# Reshaping a nanobody's interface with a CopC domain protein

The target was a CopC domain-containing protein from Caulobacterales.

Target sequence: MPIKIKTQRTGRAVLMSVGLLCASFAMAQAHTMERAVSIASNAVLQTAPETFTVSYVHPARFGSVQLRTATGETVPIRYQPPANATTTFTIPLPKLAPDSYRLTWRVIAEDGHVMTGNVTFTIARR

Starting nanobody, numbered sequentially along the chain: DVQLQASGGGSVQAGGSLRLSCVASQNIISTSVMGWYRQVPGSQRERVALIYNDIIDYAGSVEGRFTISRDNAKNSIYLQMNNLKPEDSAVYYCRASYDDFYWGQGTQVTVSS

Modelled complex:
């Protein structure tokens, strides 16, 4: 079966529009969609997680991390980040009681701008 | 921004009942972890109950006496408090959690012996 490509209408205009959109989308993805997290925001977990992992498409240096309870109390995190830029940060978490938490972190992209992330999650044993 | 309005506090004698209500300004009840917390002066605010879809969590001190529920059509959650004890006296706060924590103003519950 040959593959049918429907290049209808003005193919050159479509190609230029597609190319421009692809370039714009790729640049937007580099700034807006470049991370994955091991705990999604608004996750409800029945077991307290032992770590939080965040991954980026491009290497970054670790800036900071802070964990707070729902009432704003800071929960200490003992994390020694990598010395060099890397794509993945696995942050150990303390033993967390049932409650809601906010985890906020910052990393520094190779061009020097700060990328801030946060997730809220809830531990509920039922 | 999300705003939460808690109400239904009051004074009752031990063994009595109260029902707290919390109305959200936006349609967020079904997509947020909702909860009730309470605070006695001089103490930290403590979790009382959480609800998310069919997942419900209670603090041990209130389990069996308190019931959290929701009404998505009214953008509301409730806390039915039965068999109240003097130890339940506190300011009660409603909270929503999705991209941040959003708190209502407190409503006072006073349980006398």
């Amino acid at each position: 079966m040959p593959i049918k490509i429907k290049t209808q209408r003005t193919g050159r205009a479509v190609l230029m529009s597609v190319g421009l959109l692809c370039a714009s989308f790729a640049m937007a993805q580099a700034h807006t969609m470049e991370r994955a997290v091991s705990i999604a925001s608004n996750a409800v977990l029945q077991t307290a997680p032992e770590t939080f992992t965040v991954s980026y498409v491009h290497p970054a240096r670790f800036g900071s991390v802070q964990l707070r309870t729902a009432t704003g109390e800071t929960v200490p995190i003992r994390y020694q980040p990598p010395a060099n830029a890397t794509t993945t940060f696995t942050i150990p978490l303390p033993k967390l009681a049932p409650d809601s938490y906010r985890l906020t972190w910052r990393v520094i992209a190779e061009d020097g701008h700060v990328m801030t992330g946060n997730v809220t999650f809830t531990i509920a044993r039922r | 921004d999300v705003q939460l309005q808690a109400s239904g506090g009051g004074s009752v004698q031990a063994g009595g009942s109260l029902r707290l209500s919390c109305v959200a300004s936006q349609n967020i009840i079904s997509t947020s972890v909702m909860g009730w917390y309470r605070q006695v002066p001089g103490s930290q605010r403590e979790r009382v109950a959480l609800i998310y879809n069919d997942i419900i969590d209670y603090a041990g001190s209130v389990e069996g006496r308190f019931t959290i529920s929701r009404d998505n059509a009214k953008n509301s959650i409730y806390l039915q408090m039965n068999n109240l004890k003097p130890e339940d006296s506190a300011v009660y706060y409603c909270r929503a959690s999705y991209d941040d924590f959003y708190w209502g103003q407190g409503t006072q519950v006073t349980v006398s012996s």

Every structure and binding outcome here was predicted from a modelled interface, and none was measured.

## CDR3 and the target's strands

Round 1 introduced Ser97Asp into CDR3, likely a setback for predicted binding. The serine had only grazed target Asn42 and Thr120, yet with aspartate the nanobody could not be placed reliably. A carboxylate may be costly to bury beside those uncharged residues.

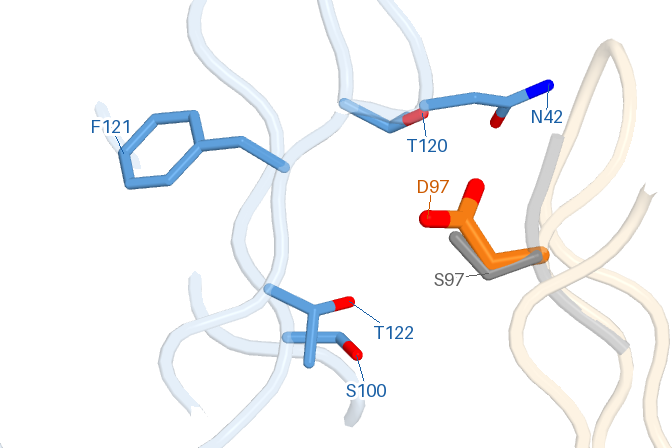
Ser97Asp overlaid on the earlier pose, with the old side chain gray, the new one orange and target residues, including Asn42 and Thr120, blue. Dashes in these pictures mark polar contacts in a single prediction; a bond that most other predictions lack is treated as absent in the text.

In round 2, Val33Asn with Phe101Leu gave a binder predicted to be inferior to the current lead. Val33 in CDR1 had rested on target Thr122, and Phe101 in CDR3 against target Ala70, Ser100, Tyr101, Arg102 and Thr120. No convincing complex formed, and lost packing at either site could have been responsible.

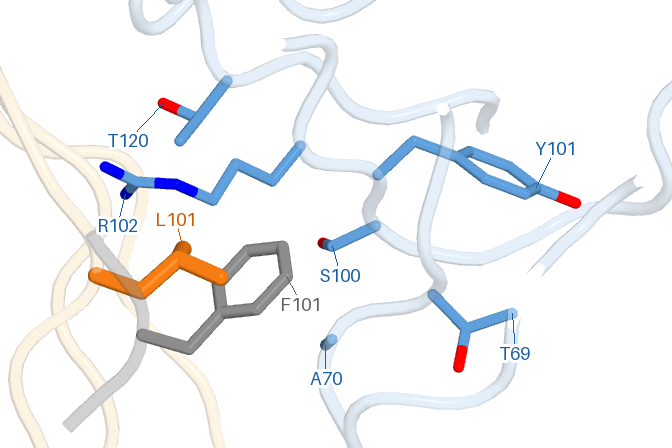
Phe101Leu among target Ala70, Ser100, Tyr101, Arg102 and Thr120.

Round 3, Asp100Asn in CDR3, was modelled as an affinity-reducing change. The aspartate had lain against target Arg102 and formed a salt bridge with it, whereas the variant's placement was uncertain. Asparagine has nearly the same shape, so the missing charge was the probable cause.

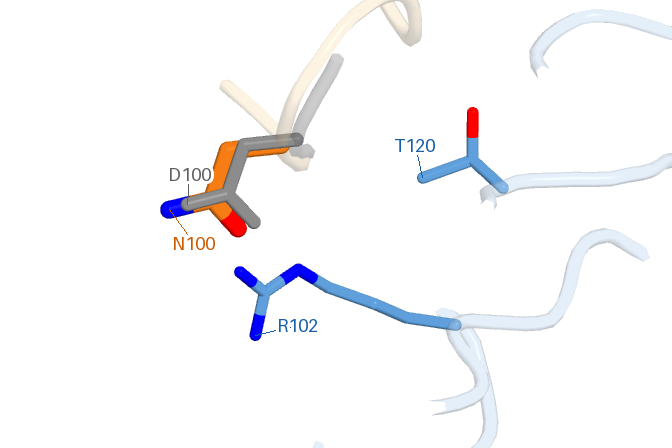
Asp100Asn beside target Arg102 and Thr120.

Phe101Val, in round 4, weakened predicted affinity and left no dependable pose. Valine is hydrophobic but short and branched, and presumably could not span the surface the ring had covered between target Ala70 and Thr120.

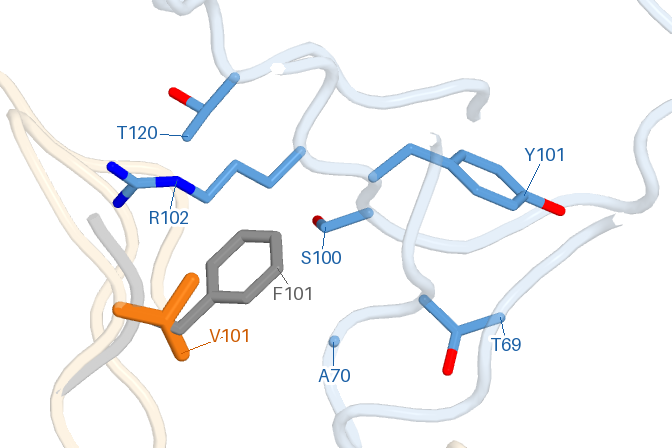
Phe101Val overlaid on the earlier pose, with target Ala70, Tyr101, Arg102 and Thr120.

## CDR2 and the CDR3 loop

Round 5 paired Tyr52Met with Asp100Tyr and was predicted to be detrimental to binding. It removed both the CDR2 ring that leaned on target Val44 and the charge facing target Arg102. The complex became uncertain, and the two effects could not be separated.

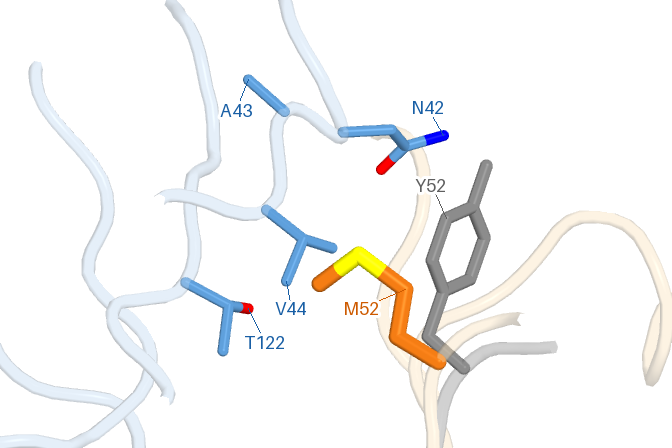
Tyr52Met overlaid on the earlier pose, near target Asn42, Val44 and Thr122.

With Asp57Trp in round 6, the nanobody was expected to bind less readily. This CDR2 aspartate had sat against Ala124 in a target loop. A bulky, uncharged indole may have fitted poorly there, though no trustworthy pose emerged to show it.

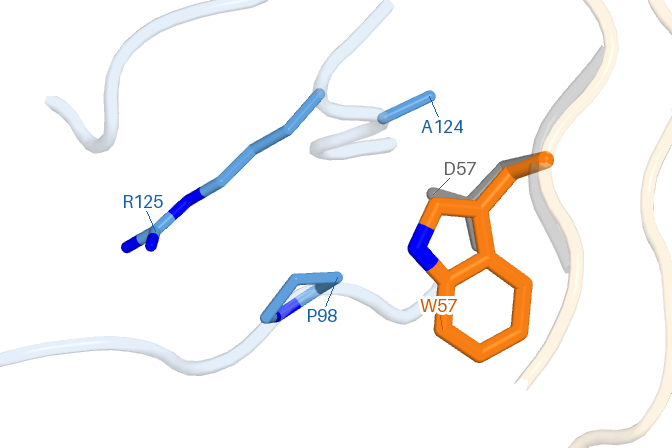
Asp57Trp overlaid on the earlier pose, by target Pro98, Ala124 and Arg125.

Round 7, Asp54Glu plus Asp100Gln, was a likely setback in the model, with no settled binding mode. Asp54 in CDR2 had merely brushed target Arg126, and glutamate kept its charge. Neutralizing the partner of target Arg102 seemed the likelier cause, although this round did not isolate it.

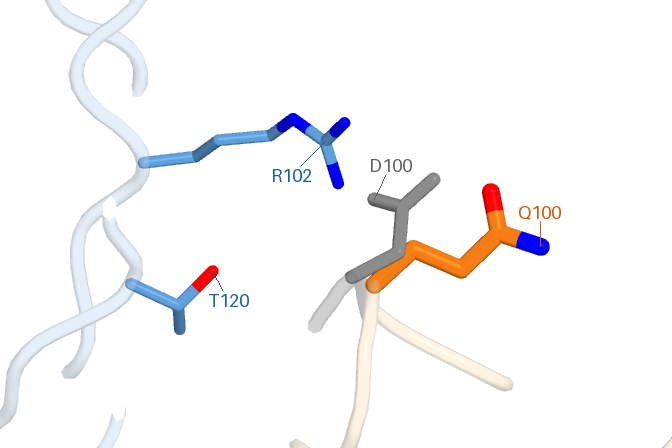
Asp100Gln beside target Arg102 and Thr120.

In round 8, Tyr98Asp presumably made the binder inferior to the current lead. This CDR3 tyrosine had hydrogen-bonded through its backbone to target Ser41 and Thr120. Aspartate offers the same backbone, so those contacts did not explain why the variant failed to dock convincingly.

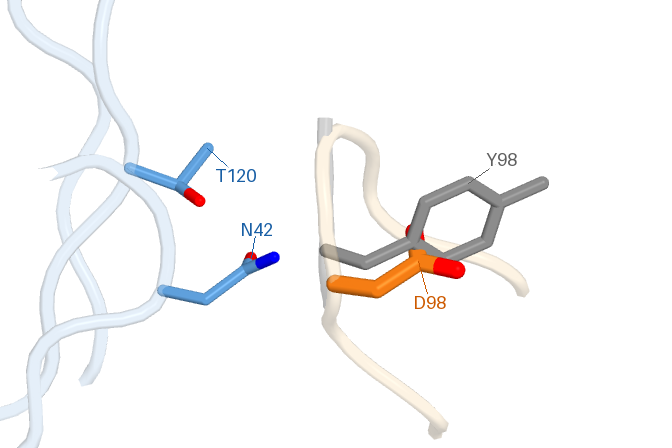
Tyr98Asp near target Asn42 and Thr120.

Round 9, Tyr98Ala, was computed to be roughly affinity-neutral and was not carried forward. The backbone bond to target Thr120 survived, while that to target Ser41 disappeared. The ring thus appeared dispensable, suggesting that aspartate had brought a problem of its own, perhaps its charge.

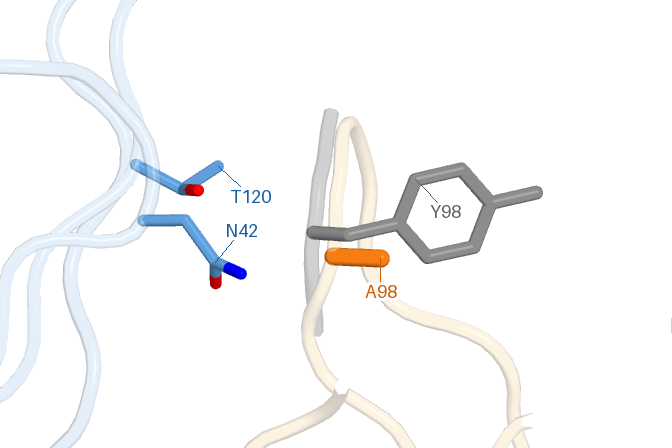
Tyr98Ala near target Asn42 and Thr120.

## The base of CDR3 and the aromatic contacts

Arg95Trp, in round 10, improved predicted affinity and became the current lead. At the base of CDR3, arginine had hydrogen-bonded to target Ser100; tryptophan instead packed against both target Ser100 and Ala70. Those small residues plausibly suited a broad, flat ring better than a flexible cation.

The surroundings shifted too. Binder Ser97 gained a hydrogen bond to target Thr120, while binder Tyr37 lost one to target Asp99, and binder Val33 and Arg45 lost their packing on target Thr122 and Thr71, respectively.

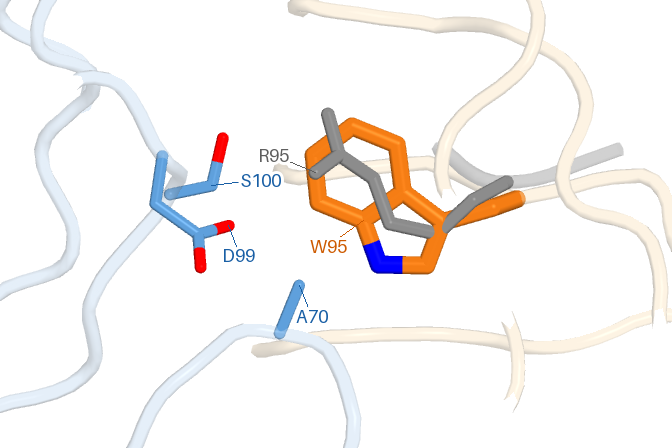
Arg95Trp with target Ala70, Asp99 and Ser100.

Applied to this new lead in round 11, Asp100Asn with Phe101Trp was predicted to be severely detrimental. Both original residues had touched target Arg102, and the variant had no reliable pose. Because the charge was removed as the ring was enlarged, tryptophan could not be judged on its own.

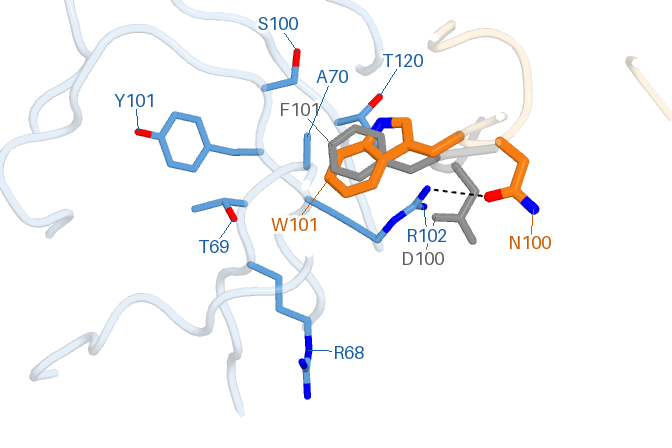
Phe101Trp and Asp100Asn among target Ala70, Ser100, Tyr101, Arg102 and Thr120.

With Tyr52Leu in round 12, the nanobody was expected to bind far less readily. The CDR2 tyrosine had packed on target Val44, and without it the placement became doubtful. Hydrophobicity alone apparently did not replace the ring, though that contact hardly explained so large a loss.

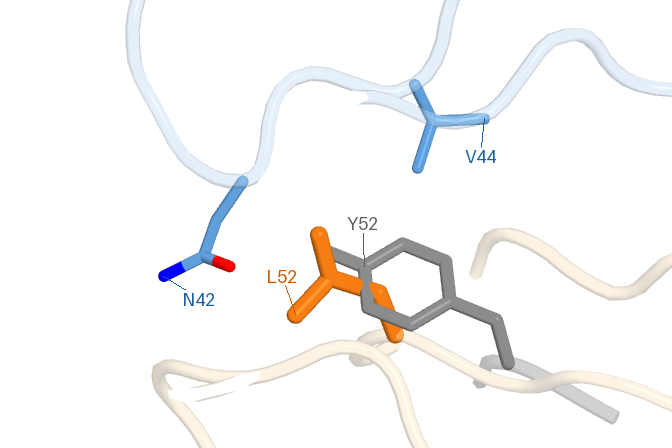
Tyr52Leu beside target Asn42 and Val44.

## Around target Arg125 and Arg102

Round 13, Asp57Glu, was likely an improvement in modelled binding and was kept. By then the CDR2 aspartate formed a salt bridge with target Arg125. Glutamate instead lay against that arginine and hydrogen-bonded to its backbone, probably helped by the reach of an extra methylene. In the framework, binder Arg47 gained a hydrogen bond to target Ser100, while binder Trp103 came away from target Thr71.

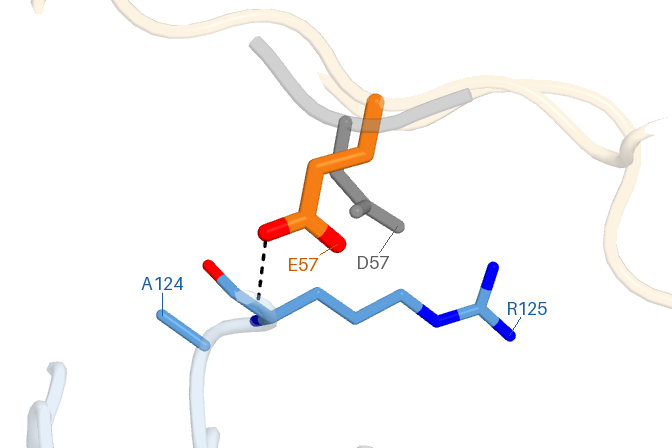
Asp57Glu with target Ala124 and Arg125.

In round 14, Asp100His gave a binder predicted to be far inferior to the current lead. Histidine still rested on target Arg102, but the salt bridge was gone, again suggesting that charge mattered more than contact alone. Binder Asp99 also lost its backbone bond to target Asn118, and binder Tyr37 its packing on target Thr71. New contacts, including a hydrogen bond from binder Ser97 to target Asn42, did not compensate.

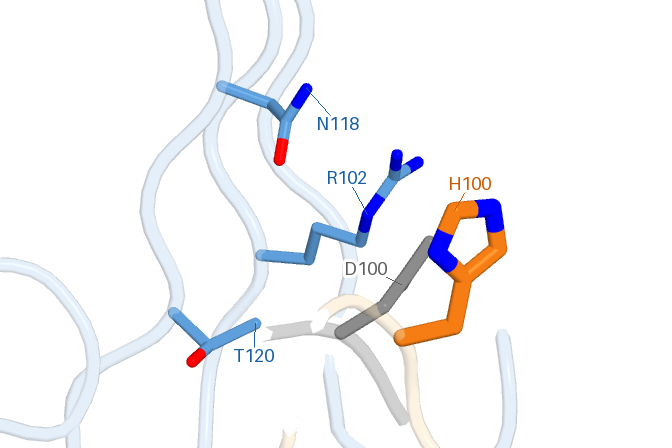
Asp100His with target Arg102, Asn118 and Thr120.

Round 15 made Phe101Leu alone, a strongly affinity-reducing change in the model. No credible complex remained. Leucine preserves hydrophobicity, but it lacks the flat face that phenylalanine had laid against target Ala70, Thr120 and the strand from Ser100 to Arg102.

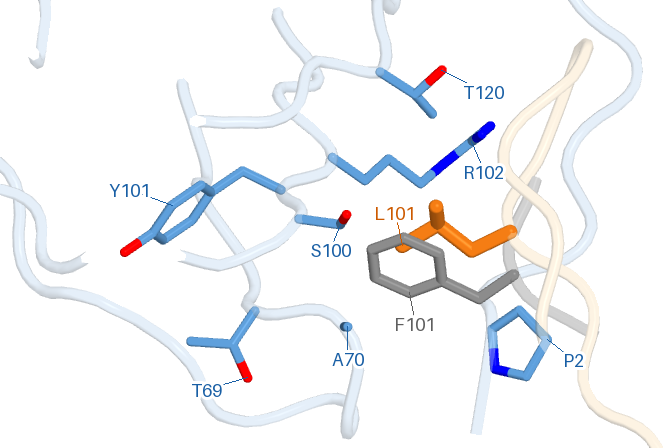
Phe101Leu among target Ala70, Ser100, Tyr101, Arg102 and Thr120.

Phe101Met, in round 16, greatly weakened predicted affinity and also left the pose unresolved. Even a long, adaptable side chain did not substitute. Taken with valine and leucine, this suggested that the patch depended on the shape of the aromatic ring.

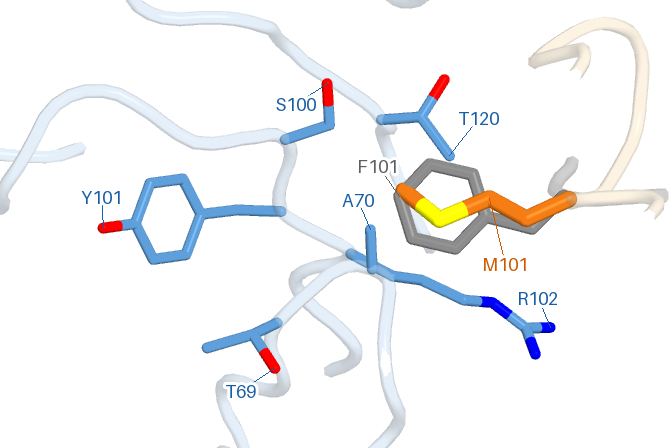
Phe101Met among target Ala70, Ser100, Tyr101, Arg102 and Thr120.

## The rim at CDR1 and CDR2, and the base of CDR3

Round 17 combined Leu50Val and Asn53Gly in CDR2, which was predicted to be beneficial, and both were retained. The leucine had only skimmed target Thr122, and valine made no persistent contact. Binder position 53 made none before or after. The contacts did not explain the gain, and neither mutation could be credited alone.

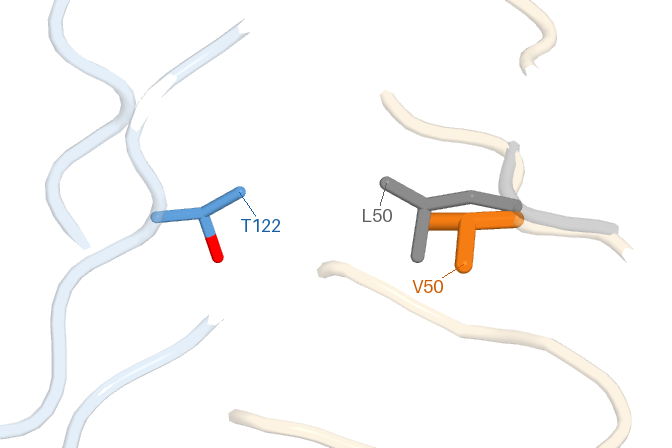
Leu50Val near target Thr122.

With Ser32Ile and Ile55Thr in round 18, the nanobody was expected to bind more readily, and both joined the current lead. In CDR1, serine had scarcely reached target Asn42, whereas the larger isoleucine packed against it. Binder Tyr98 also settled on that asparagine and gained a backbone bond to target Ser41. Position 55 in CDR2 had no lasting contact with either side chain, so a closer fit around target Asn42 was a plausible explanation, though the mutations were never separated.

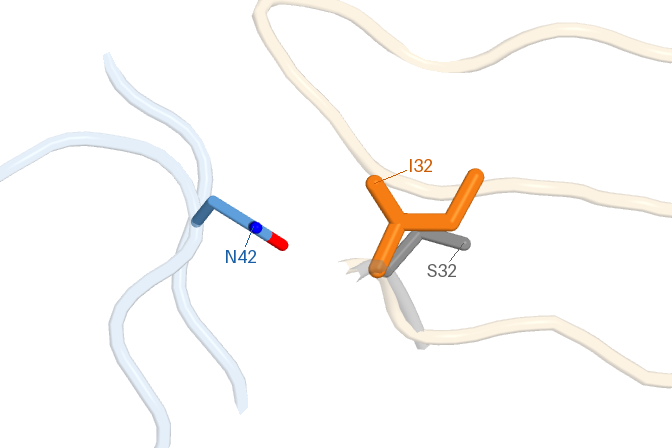
Ser32Ile beside target Asn42.

Round 19, Trp95Ser, was likely a major setback for predicted binding. The indole had covered target Ala70 and Ser100, and without it the nanobody could not be positioned with confidence. Serine was probably too small either to pack like tryptophan or to reach as arginine had.

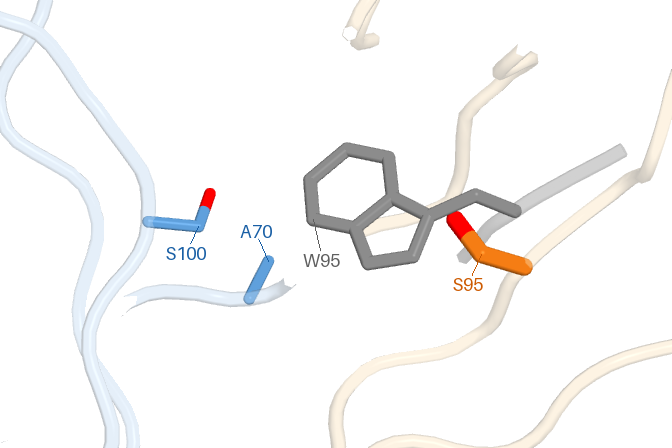
Trp95Ser with target Ala70 and Ser100.

## The interface as a whole

The best design came from round 18 and was predicted to bind far better than the starting nanobody. It carried Ser32Ile, Leu50Val, Asn53Gly, Ile55Thr, Asp57Glu and Arg95Trp, and its interface was modelled with confidence.

Final sequence: DVQLQASGGGSVQAGGSLRLSCVASQNIISTIVMGWYRQVPGSQRERVAVIYGDTIEYAGSVEGRFTISRDNAKNSIYLQMNNLKPEDSAVYYCWASYDDFYWGQGTQVTVSS

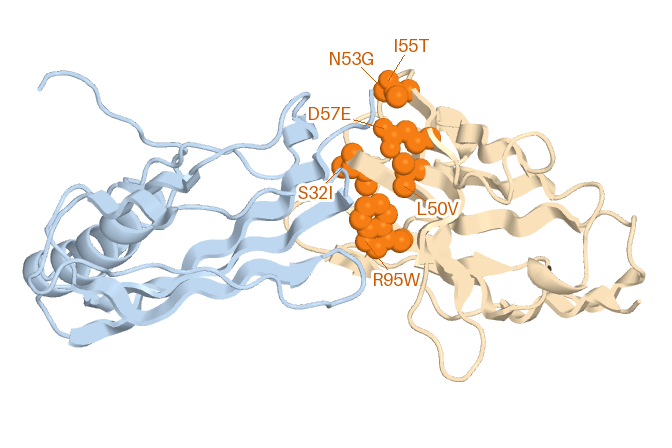
The whole final complex, with the target pale blue, the binder pale orange and the side chains that differ from the start as orange spheres.

The predictions favored a CDR3 that presented two rings and an acid to the target. Binder Trp95 and Phe101 shared the surface at target Ala70 and Ser100, while binder Asp100 paired with target Arg102. Between them, binder Ser97 and the backbone of binder residues 98 and 99 supplied hydrogen bonds to target Thr120, Ser41 and Asn118.

Around that core, the models preferred binder Tyr52 against target Val44, and glutamate at binder position 57 reaching the backbone of target Arg125. Isoleucine at binder position 32, against target Asn42, was supported only as part of a pair. The framework also took part, with binder Arg47 forming a salt bridge to target Asp99 and binder Tyr37 lying on target Ala70 and Thr71.

On the binder, the predictions argued against removing the negative charge at 100, replacing the rings at 52, 95 or 101 with nonaromatic side chains, placing aspartate at 97 or 98, or putting tryptophan at 57. They favored keeping the aromatic core and its neighboring salt bridge intact while adjusting the fit at the rim.